# Substitutions in an antibody Fv against a DUF1127 protein

The starting design is an antibody Fv modelled against a largely helical surface of a DUF1127 domain-containing protein from Rhodobacterales. The structures and binding effects described here are all computed, not measured.

Target: MTLSNILHVPFAENRFDAFRQEMRARYGAWKVYRQTRDELGALSDRELNDLGLHRSGIRAVALEAAYGN

Starting design: VH: EVQLVESGGGLVQPGGSLRLSCAASGFTFSDYEMNWVRQAPGKGLEWVGEIGNKAYRYTTHYAESVKGRFTISRDDSKNSLYLQMNSLKTEDTAVYYCARQPPEPAPPGVTLDNAMPWGQGTTVTVSS VL: DIVMTQTPLSLSVTPGQPASISCKSSQSIKNYPSGTSLNWVLQKPGQSPQRLIYEISKRDSGVPDRFSGSGSGTDFTLKISRVEAEDVGVYYCMQDYTDWTFGQGTKLEIK

Predicted structure:
């Protein structure tokens, strides 16, 4: 068992796994955006107002929910 | 070759009505929210209002100065945006532009057309 | 509504010299990956407006690299490293984070 096998394989897979994690995180954030937009968009103006929102603000709320960390 | 072309401007008396059109081409019009912006002679840019796409149920929102008098509509099958202006005042004298909202977020790997095209403008003059 | 305040309102610059325009917003402007944030728009004499900068600092296609945007929170700046005659016009900062709002405009002239 060689040190190069440990350093090489875990390091290469670590970078590949980090890339896959980043793509999943980006896709997940986009799904949050779409779901938030669609769910709020389905509410009536009264229902939005009960949440302290206006229909013109749905885009900003969805962006904050998805990407605002 | 994204294009927006406004039309329908003209001279109208106070209290009159006018309908502006904006013809869109070179992009999928139904995917975008749209805005109207105006510019009075010698003045800066002023937002007039917006209309959402189908995802936003075509909801509209207006600047306070035009609320109740102006109505924004769209026809996605004709790639067209409209501004119905009623009860016109001399203060409504301006060049009116249509402009495209930046695109909504897309999934990873999808290239977004992030341009903000503006039309050439159409002139509305409200005077006695 | 988010109020955008520009300074100066007028700027006269010798060709080849730098120019800087400040924009302050009444509320924090966040920069999202979808391009919703602070923009800079130029209106050249006799033309319709055109966007130069989006997402605070990104240049639109065809915009020369002598234009640069910077800032965060409520404070934003457009810089032109070496002003050219073609740069004359009125510069607006503009936010599209909520309903669009524009600064008052900065008229750039060649001295």
């Amino acid at each position: 068992m060689t040190l190069s096998n440990i350093l090489h394989v875990p390091f290469a897979e670590n970078r590949f796994d980090a890339f896959r994690q980043e793509m999943r995180a980006r896709y997940g954030a986009w799904k949050v955006y779409r779901q938030t937009r669609d769910e709020l968009g389905a509410l009536s103006d009264r229902e939005l107002n009960d949440l302290g929102l206006h229909r013109s603000g749905i885009r900003a709320v969805a962006l904050e929910a998805a990407y605002g960390n | 070759e994204v294009q927006l072309v406004e039309s329908g401007g003209g001279l109208v008396q106070p209290g009159g009505s006018l309908r502006l059109s904006c013809a869109a081409s070179g992009f999928t019009f139904s995917d975008y929210e749209m805005n109207w912006v105006r510019q009075a002679p010698g003045k800066g840019l002023e937002w007039v209002g917006e209309i959402g796409n189908k995802a936003y149920r075509y909801t509209t929102h207006y600047a306070e100065s035009v609320k109740g008098r102006f109505t924004i509509s769209r026809d996605d099958s004709k790639n067209s945006l409209y501004l119905q202006m009623n009860s016109l005042k001399t203060e409504d004298t301006a060049v009116y532009y249509c402009a495209r909202q930046p695109p909504e977020p897309a999934p990873p790997g999808v290239t977004l057309d992030n341009a903000m095209p503006w039309g050439q403008g159409t002139t509305v003059t409200v005077s006695s | 509504d988010i109020v955008m305040t520009q300074t100066p309102l007028s700027l006269s610059v010798t060709p080849g010299q730098p120019a800087s325009i400040s924009c302050k917003s009444s509320q924090s402007i966040k920069n999202y990956p979808s391009g919703t944030s602070l923009n800079w728009v130029l209106q050249k004499p006799g033309q319709s407006p055109q966007r130069l900068i989006y997402e605070i600092s990104k240049r639109d296609s065809g915009v020369p690299d002598r234009f640069s945007g910077s800032g965060s929170g409520t404070d934003f700046t457009l810089k032109i490293s070496r002003v050219e005659a073609e740069d004359v016009g009125v510069y607006y900062c503009m936010q599209d984070y909520t309903d669009w709002t524009f600064g008052q405009g900065t008229k750039l002239e060649i001295k």

Numbering runs sequentially along each chain, without an antibody scheme. Heavy-chain CDR-H1 and CDR-H2 face a basic patch formed by target Arg37, Arg55 and Arg59. The proline-rich CDR-H3 lies along target Tyr27, Trp30 and Tyr33, while light-chain CDR-L1 covers target Leu63, Glu64 and Tyr67. Each candidate is built from, and compared with, the best design so far, the incumbent.

1. The predicted binding outcome for heavy-chain P103E is a loss. This CDR-H3 proline only grazes target Arg59, and the glutamate variant cannot be placed reliably, so the contacts do not explain the result. Proline restricts the backbone and may help shape the loop. The starting design remains the incumbent.

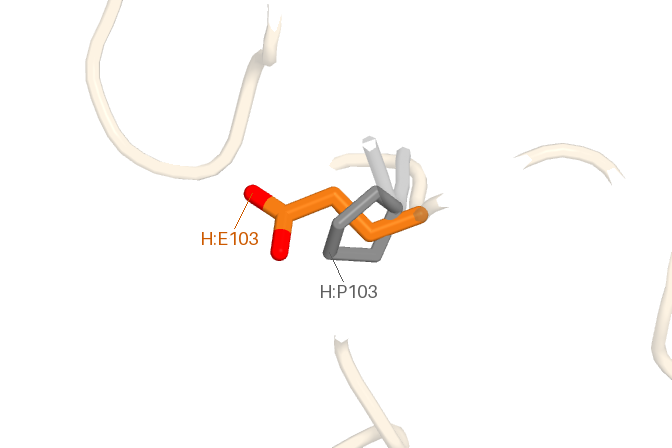
Heavy-chain P103E, with no target residue near enough to draw; close-ups show the old side chain gray, the new one orange and target residues blue. These views use one predicted model apiece and draw its polar contacts as dashes; the text goes by what most predictions agree on, which may be fewer bonds.

2. Heavy-chain E33W has a strongly favorable computed effect on binding. In CDR-H1, Glu33 forms a salt bridge with target Arg59, whereas tryptophan lies against both Arg59 and Ser56. Heavy-chain Arg57 also settles against target Arg55, and heavy-chain Thr59 meets target Ser56 and hydrogen-bonds to its backbone. The broad indole and the closer fit around it probably outweigh the lost charge pair. This candidate becomes the incumbent.

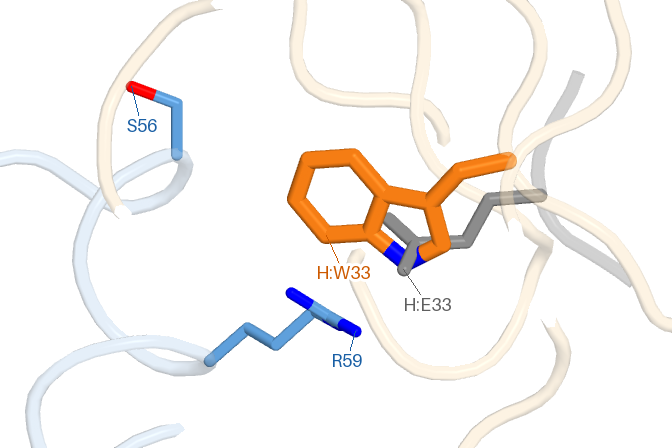
Heavy-chain E33W with target Ser56 and Arg59.

3. With heavy-chain Y56Q, predicted affinity worsens sharply. Tyr56 of CDR-H2 hydrogen-bonds to target Tyr33 and rests against Arg37, Ile58 and Arg59. The variant has no dependable pose, but glutamine, though able to hydrogen-bond, presumably cannot replace the packing surface of the ring. Tyrosine stays.

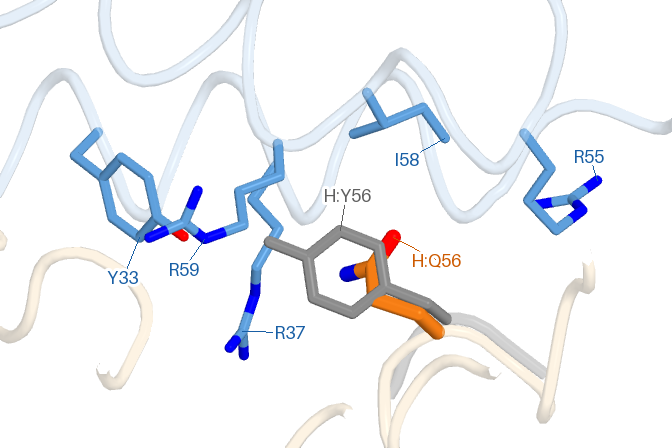
Heavy-chain Y56Q laid onto the earlier design's pose, with target Tyr33, Arg37, Arg55, Ile58 and Arg59.

4. Heavy-chain W33Y/light-chain T36N appears highly detrimental to modelled binding. The smaller tyrosine keeps contact with target Arg59 but loses Ser56. In CDR-L1, asparagine preserves threonine's contact with target Leu63 and adds a hydrogen bond to Arg59. That extra bond does not rescue the pair, and the cost cannot be assigned to either substitution alone. Neither is kept.

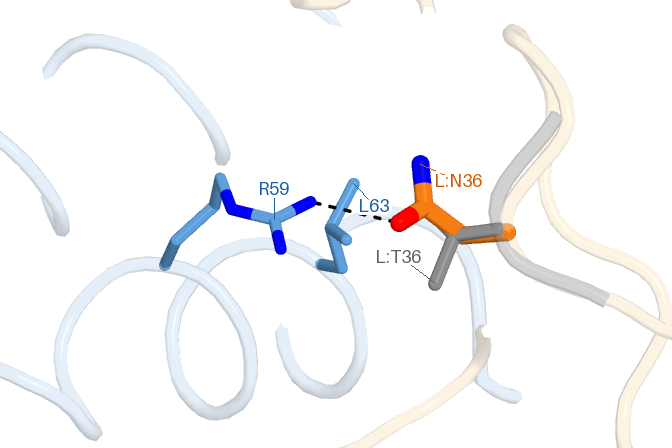
Light-chain T36N with target Arg59 and Leu63.

5. For heavy-chain P105V, the prediction is a large loss against the incumbent. Pro105 of CDR-H3 nestles among target Tyr33, Leu63 and Tyr67, and its backbone hydrogen-bonds to Trp30. Valine is also small and nonpolar, yet gives no trustworthy pose. The proline ring, which is retained, may supply both the fit and the backbone geometry this site needs.

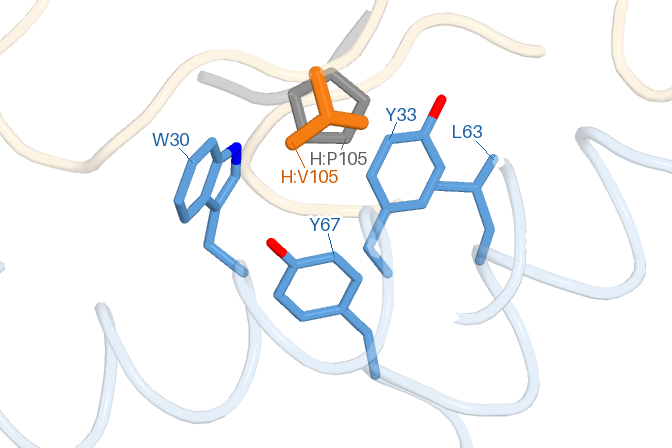
Heavy-chain P105V with target Trp30, Tyr33, Leu63 and Tyr67.

6. The computed effect of light-chain Y97I is favorable for binding. The CDR-L3 tyrosine leans on target Ala60, while isoleucine only brushes Ala60 and Arg59. Lighter contact does not readily explain a gain, although the smaller side chain may be easier to accommodate. Ile97 is carried forward in the new incumbent.

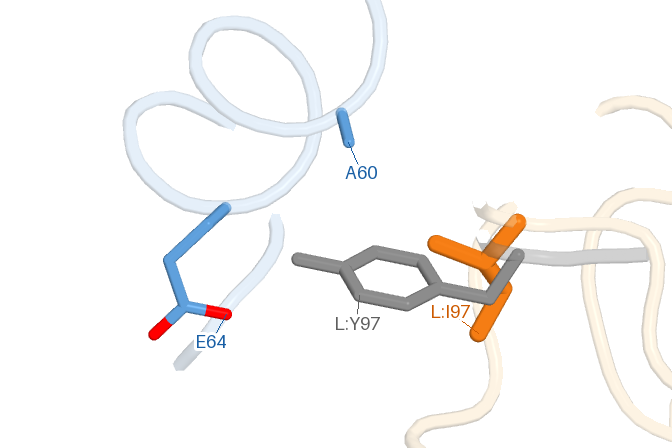
Light-chain Y97I with target Ala60 and Glu64.

7. With heavy-chain W33Y/light-chain Y32I, expected affinity falls steeply. Heavy-chain Tyr33 again misses target Ser56. In CDR-L1, isoleucine keeps the contacts with target Leu63 and Tyr67 but gives up tyrosine's packing and hydrogen bond with Glu64. Heavy-chain Glu104 also stops packing against target Tyr33 and switches its salt bridge from Arg37 to Arg59. Two large losses now share W33Y, which casts suspicion on it without isolating it. The incumbent stands.

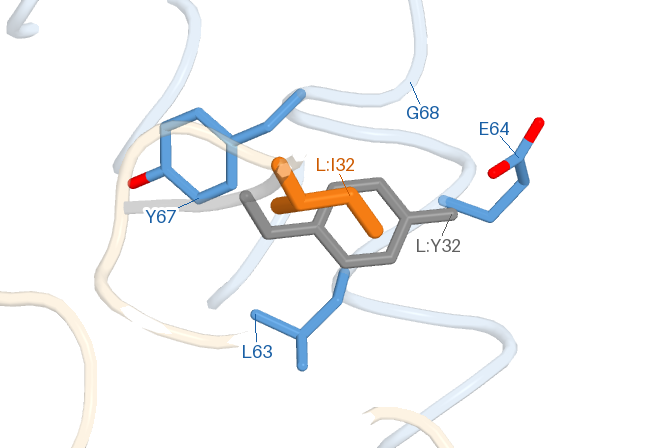
Light-chain Y32I with target Leu63, Glu64, Tyr67 and Gly68.

8. Heavy-chain Y56R looks very damaging to predicted binding. Arginine forms a salt bridge with target Asp38, but of tyrosine's partners it keeps only Arg37, bringing two positive charges together. Some contacts form elsewhere, yet heavy-chain Trp33 loses target Ser56 and Arg59, and heavy-chain Arg57 loses its hydrogen bond to the target Gly41 backbone. Removing the ring seems to unsettle the whole patch, perhaps helped by repulsion, and the candidate is dropped.

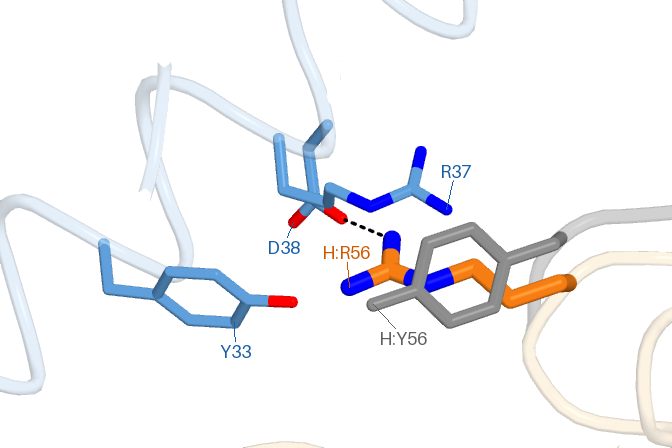
Heavy-chain Y56R, the old binder laid onto the new pose, with target Tyr33, Arg37 and Asp38.

9. The modelled outcome for heavy-chain Y56H is a loss of binding. Histidine still lies against target Arg37 and Arg59, but the Ile58 contact and the hydrogen bond to Tyr33 disappear, and heavy-chain Gln101 comes away from target Arg59. The penalty is milder than with glutamine or arginine, suggesting that a smaller aromatic ring does part of the job. Tyr56 remains.

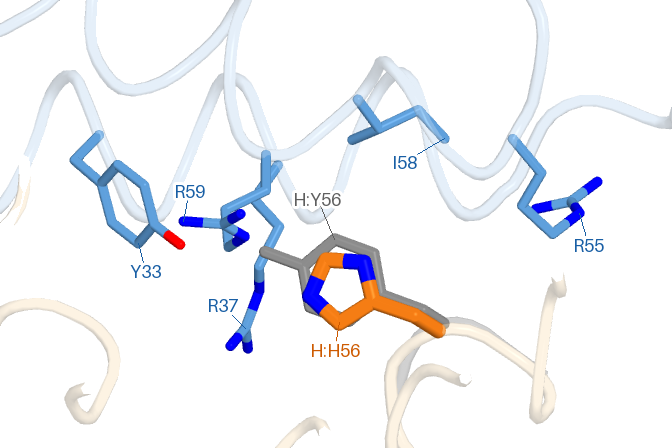
Heavy-chain Y56H with target Tyr33, Arg37, Arg55, Ile58 and Arg59.

10. Light-chain K30L is computed to be roughly neutral for binding. The CDR-L1 lysine makes a salt bridge with target Glu64 and a hydrogen bond to the Gly68 backbone, whereas leucine simply rests against Gly68. These polar interactions may be worth little more than the cost of removing water from them. The incumbent keeps its lysine.

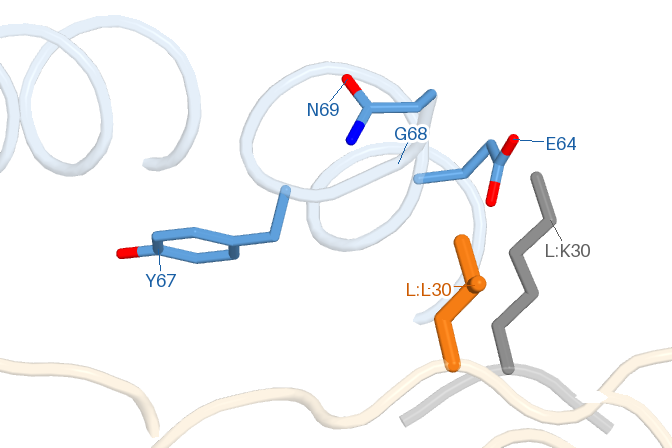
Light-chain K30L with target Glu64, Tyr67, Gly68 and Asn69.

11. With light-chain Y32L, predicted affinity is about maintained. Leucine holds on to target Leu63 and Tyr67 while losing both the packing and the hydrogen bond with Glu64, so nonpolar coverage seems to be the main requirement here. Isoleucine keeps the same partners in candidate 7, which adds to the suspicion of heavy-chain W33Y, although leucine and isoleucine differ in shape. Tyr32 is retained.

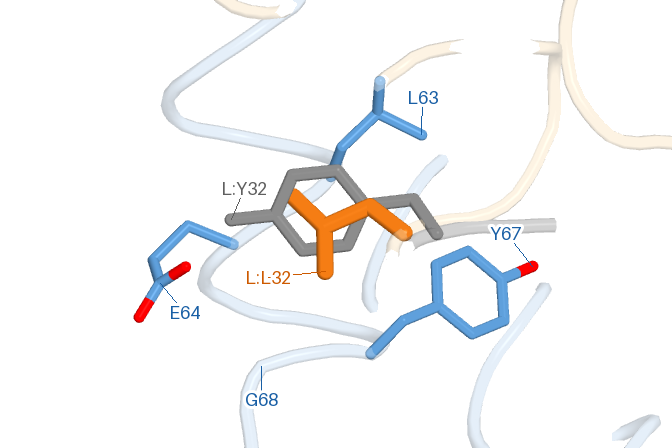
Light-chain Y32L with target Leu63, Glu64, Tyr67 and Gly68.

12. Heavy-chain A106P/light-chain D96N appears beneficial to modelled binding. In CDR-H3, alanine and proline alike only skim target Trp30. In CDR-L3, aspartate makes marginal contact with target Arg59, and asparagine has no persistent target partner. These contacts neither explain the gain nor show which substitution supplies it. Both pass into the new incumbent.

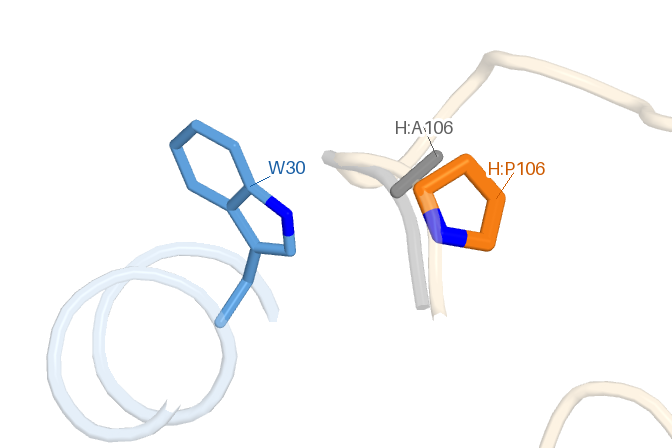
Heavy-chain A106P with target Trp30.

13. For the reversion light-chain N96D, the predicted binding outcome is a loss. Aspartate regains its glancing contact with target Arg59, and since heavy-chain Pro106 is still present, the comparison isolates a benefit from asparagine. An acid near arginine might look attractive, so the preference for the neutral amide may be indirect, perhaps acting through loop conformation. Asn96 stays.

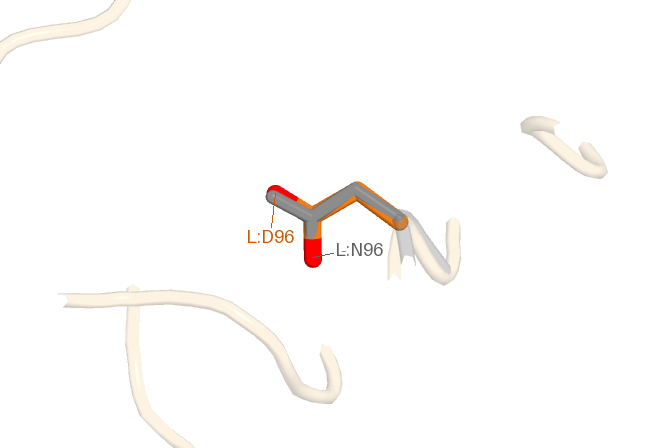
Light-chain N96D, with no target residue close enough to be drawn.

14. The reversion heavy-chain P106A has an essentially neutral effect on computed binding. Either residue makes only faint contact with target Trp30. Together with the previous candidate, this points to light-chain D96N as the main source of the gain in candidate 12. The incumbent, with Pro106, is unchanged.

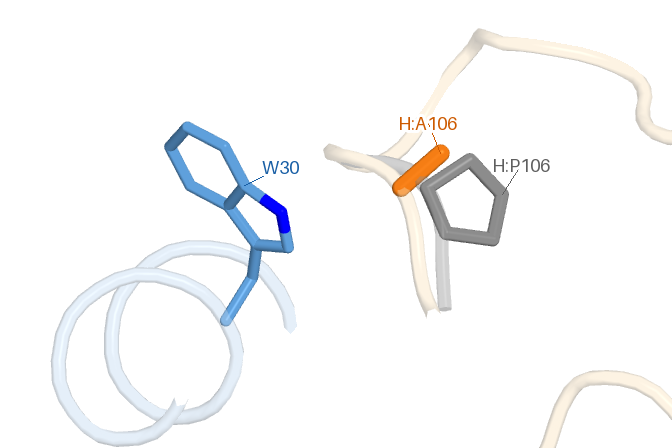
Heavy-chain P106A with target Trp30.

15. With heavy-chain P108W/light-chain Y32K, expected affinity worsens greatly. In the incumbent, Pro108 of CDR-H3 sits against target Arg26 and Tyr27, and light-chain Tyr32 covers target Leu63, Glu64 and Tyr67. The variant cannot be positioned with confidence. Tryptophan could crowd or reshape its loop, and lysine could suit the nonpolar patch poorly, but their effects cannot be separated. Both are discarded.

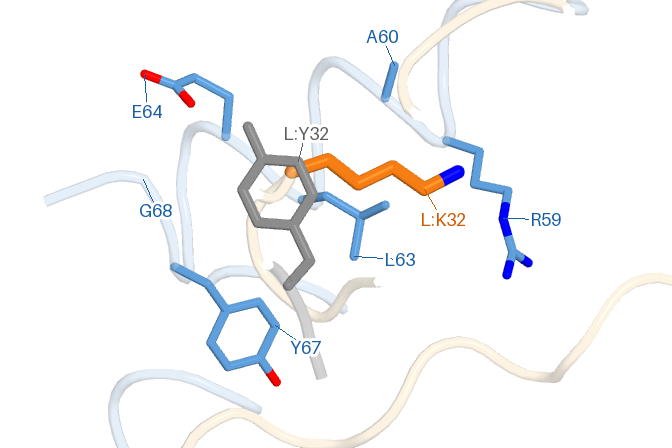
Light-chain Y32K laid onto the earlier design's pose, with target residues including Leu63, Glu64 and Tyr67.

16. Heavy-chain Y56E appears strongly detrimental to predicted binding. Glutamate contacts target Arg37 and forms a salt bridge with it, but abandons Tyr33, Ile58 and Arg59. Heavy-chain Glu50 gains a salt bridge with target Arg59, while heavy-chain Trp33 and Gln101 lose target Ser56 and Arg59, respectively. Complementary charge seems a poor replacement for tyrosine's fit, and the incumbent holds.

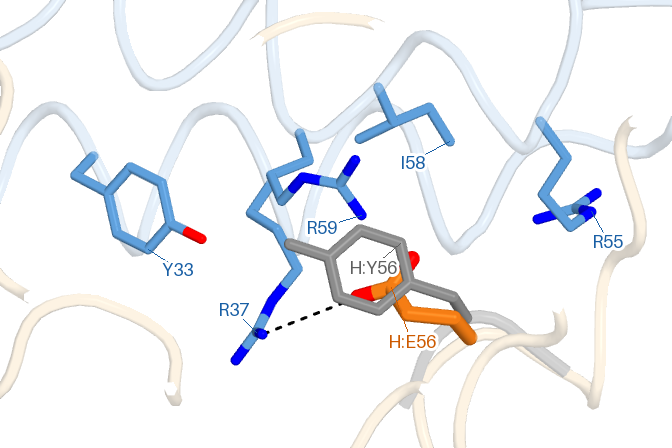
Heavy-chain Y56E with target Tyr33, Arg37, Arg55, Ile58 and Arg59.

The best design overall is candidate 12, carrying heavy-chain E33W/A106P and light-chain D96N/Y97I. It is predicted to bind far better than the start, and its interface is modelled with confidence.

Final design: VH: EVQLVESGGGLVQPGGSLRLSCAASGFTFSDYWMNWVRQAPGKGLEWVGEIGNKAYRYTTHYAESVKGRFTISRDDSKNSLYLQMNSLKTEDTAVYYCARQPPEPPPPGVTLDNAMPWGQGTTVTVSS VL: DIVMTQTPLSLSVTPGQPASISCKSSQSIKNYPSGTSLNWVLQKPGQSPQRLIYEISKRDSGVPDRFSGSGSGTDFTLKISRVEAEDVGVYYCMQNITDWTFGQGTKLEIK

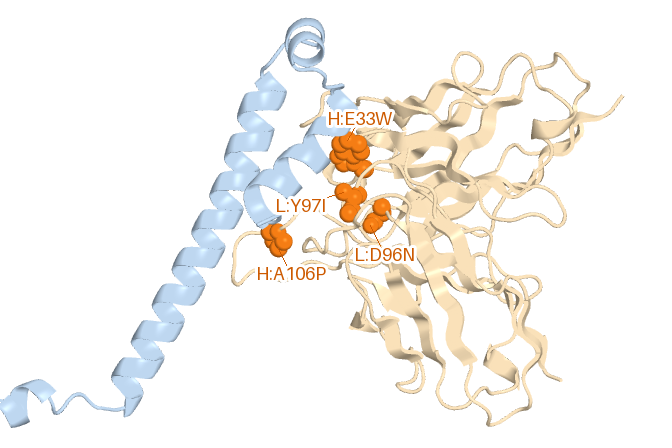
The whole final complex, with the target pale blue, the binder pale orange and the side chains that differ from the start as orange spheres.

At this target's basic patch, the predictions favor aromatic packing over simple charge matching. They call for tryptophan at heavy-chain 33, spanning target Ser56 and Arg59, and tyrosine at heavy-chain 56, combining a ring against target Arg37, Ile58 and Arg59 with a hydrogen bond to Tyr33. Among the target's aromatic residues, they favor proline at heavy-chain 105. Heavy-chain Arg57, Thr59, Glu104, Pro107 and Pro108 also line the modelled interface, though none is tested alone, and position 106 accepts alanine or proline.

On the light chain, the predictions accept tyrosine or leucine at 32, over target Leu63 and Tyr67, and lysine or leucine at 30. They prefer Asn96 and Ile97 despite little direct contact. They argue against an acid at heavy-chain 33, 56 or 103 or light-chain 96, against glutamine, arginine or histidine at heavy-chain 56, and against valine at heavy-chain 105. Less certainly, they also disfavor shrinking heavy-chain Trp33 to tyrosine.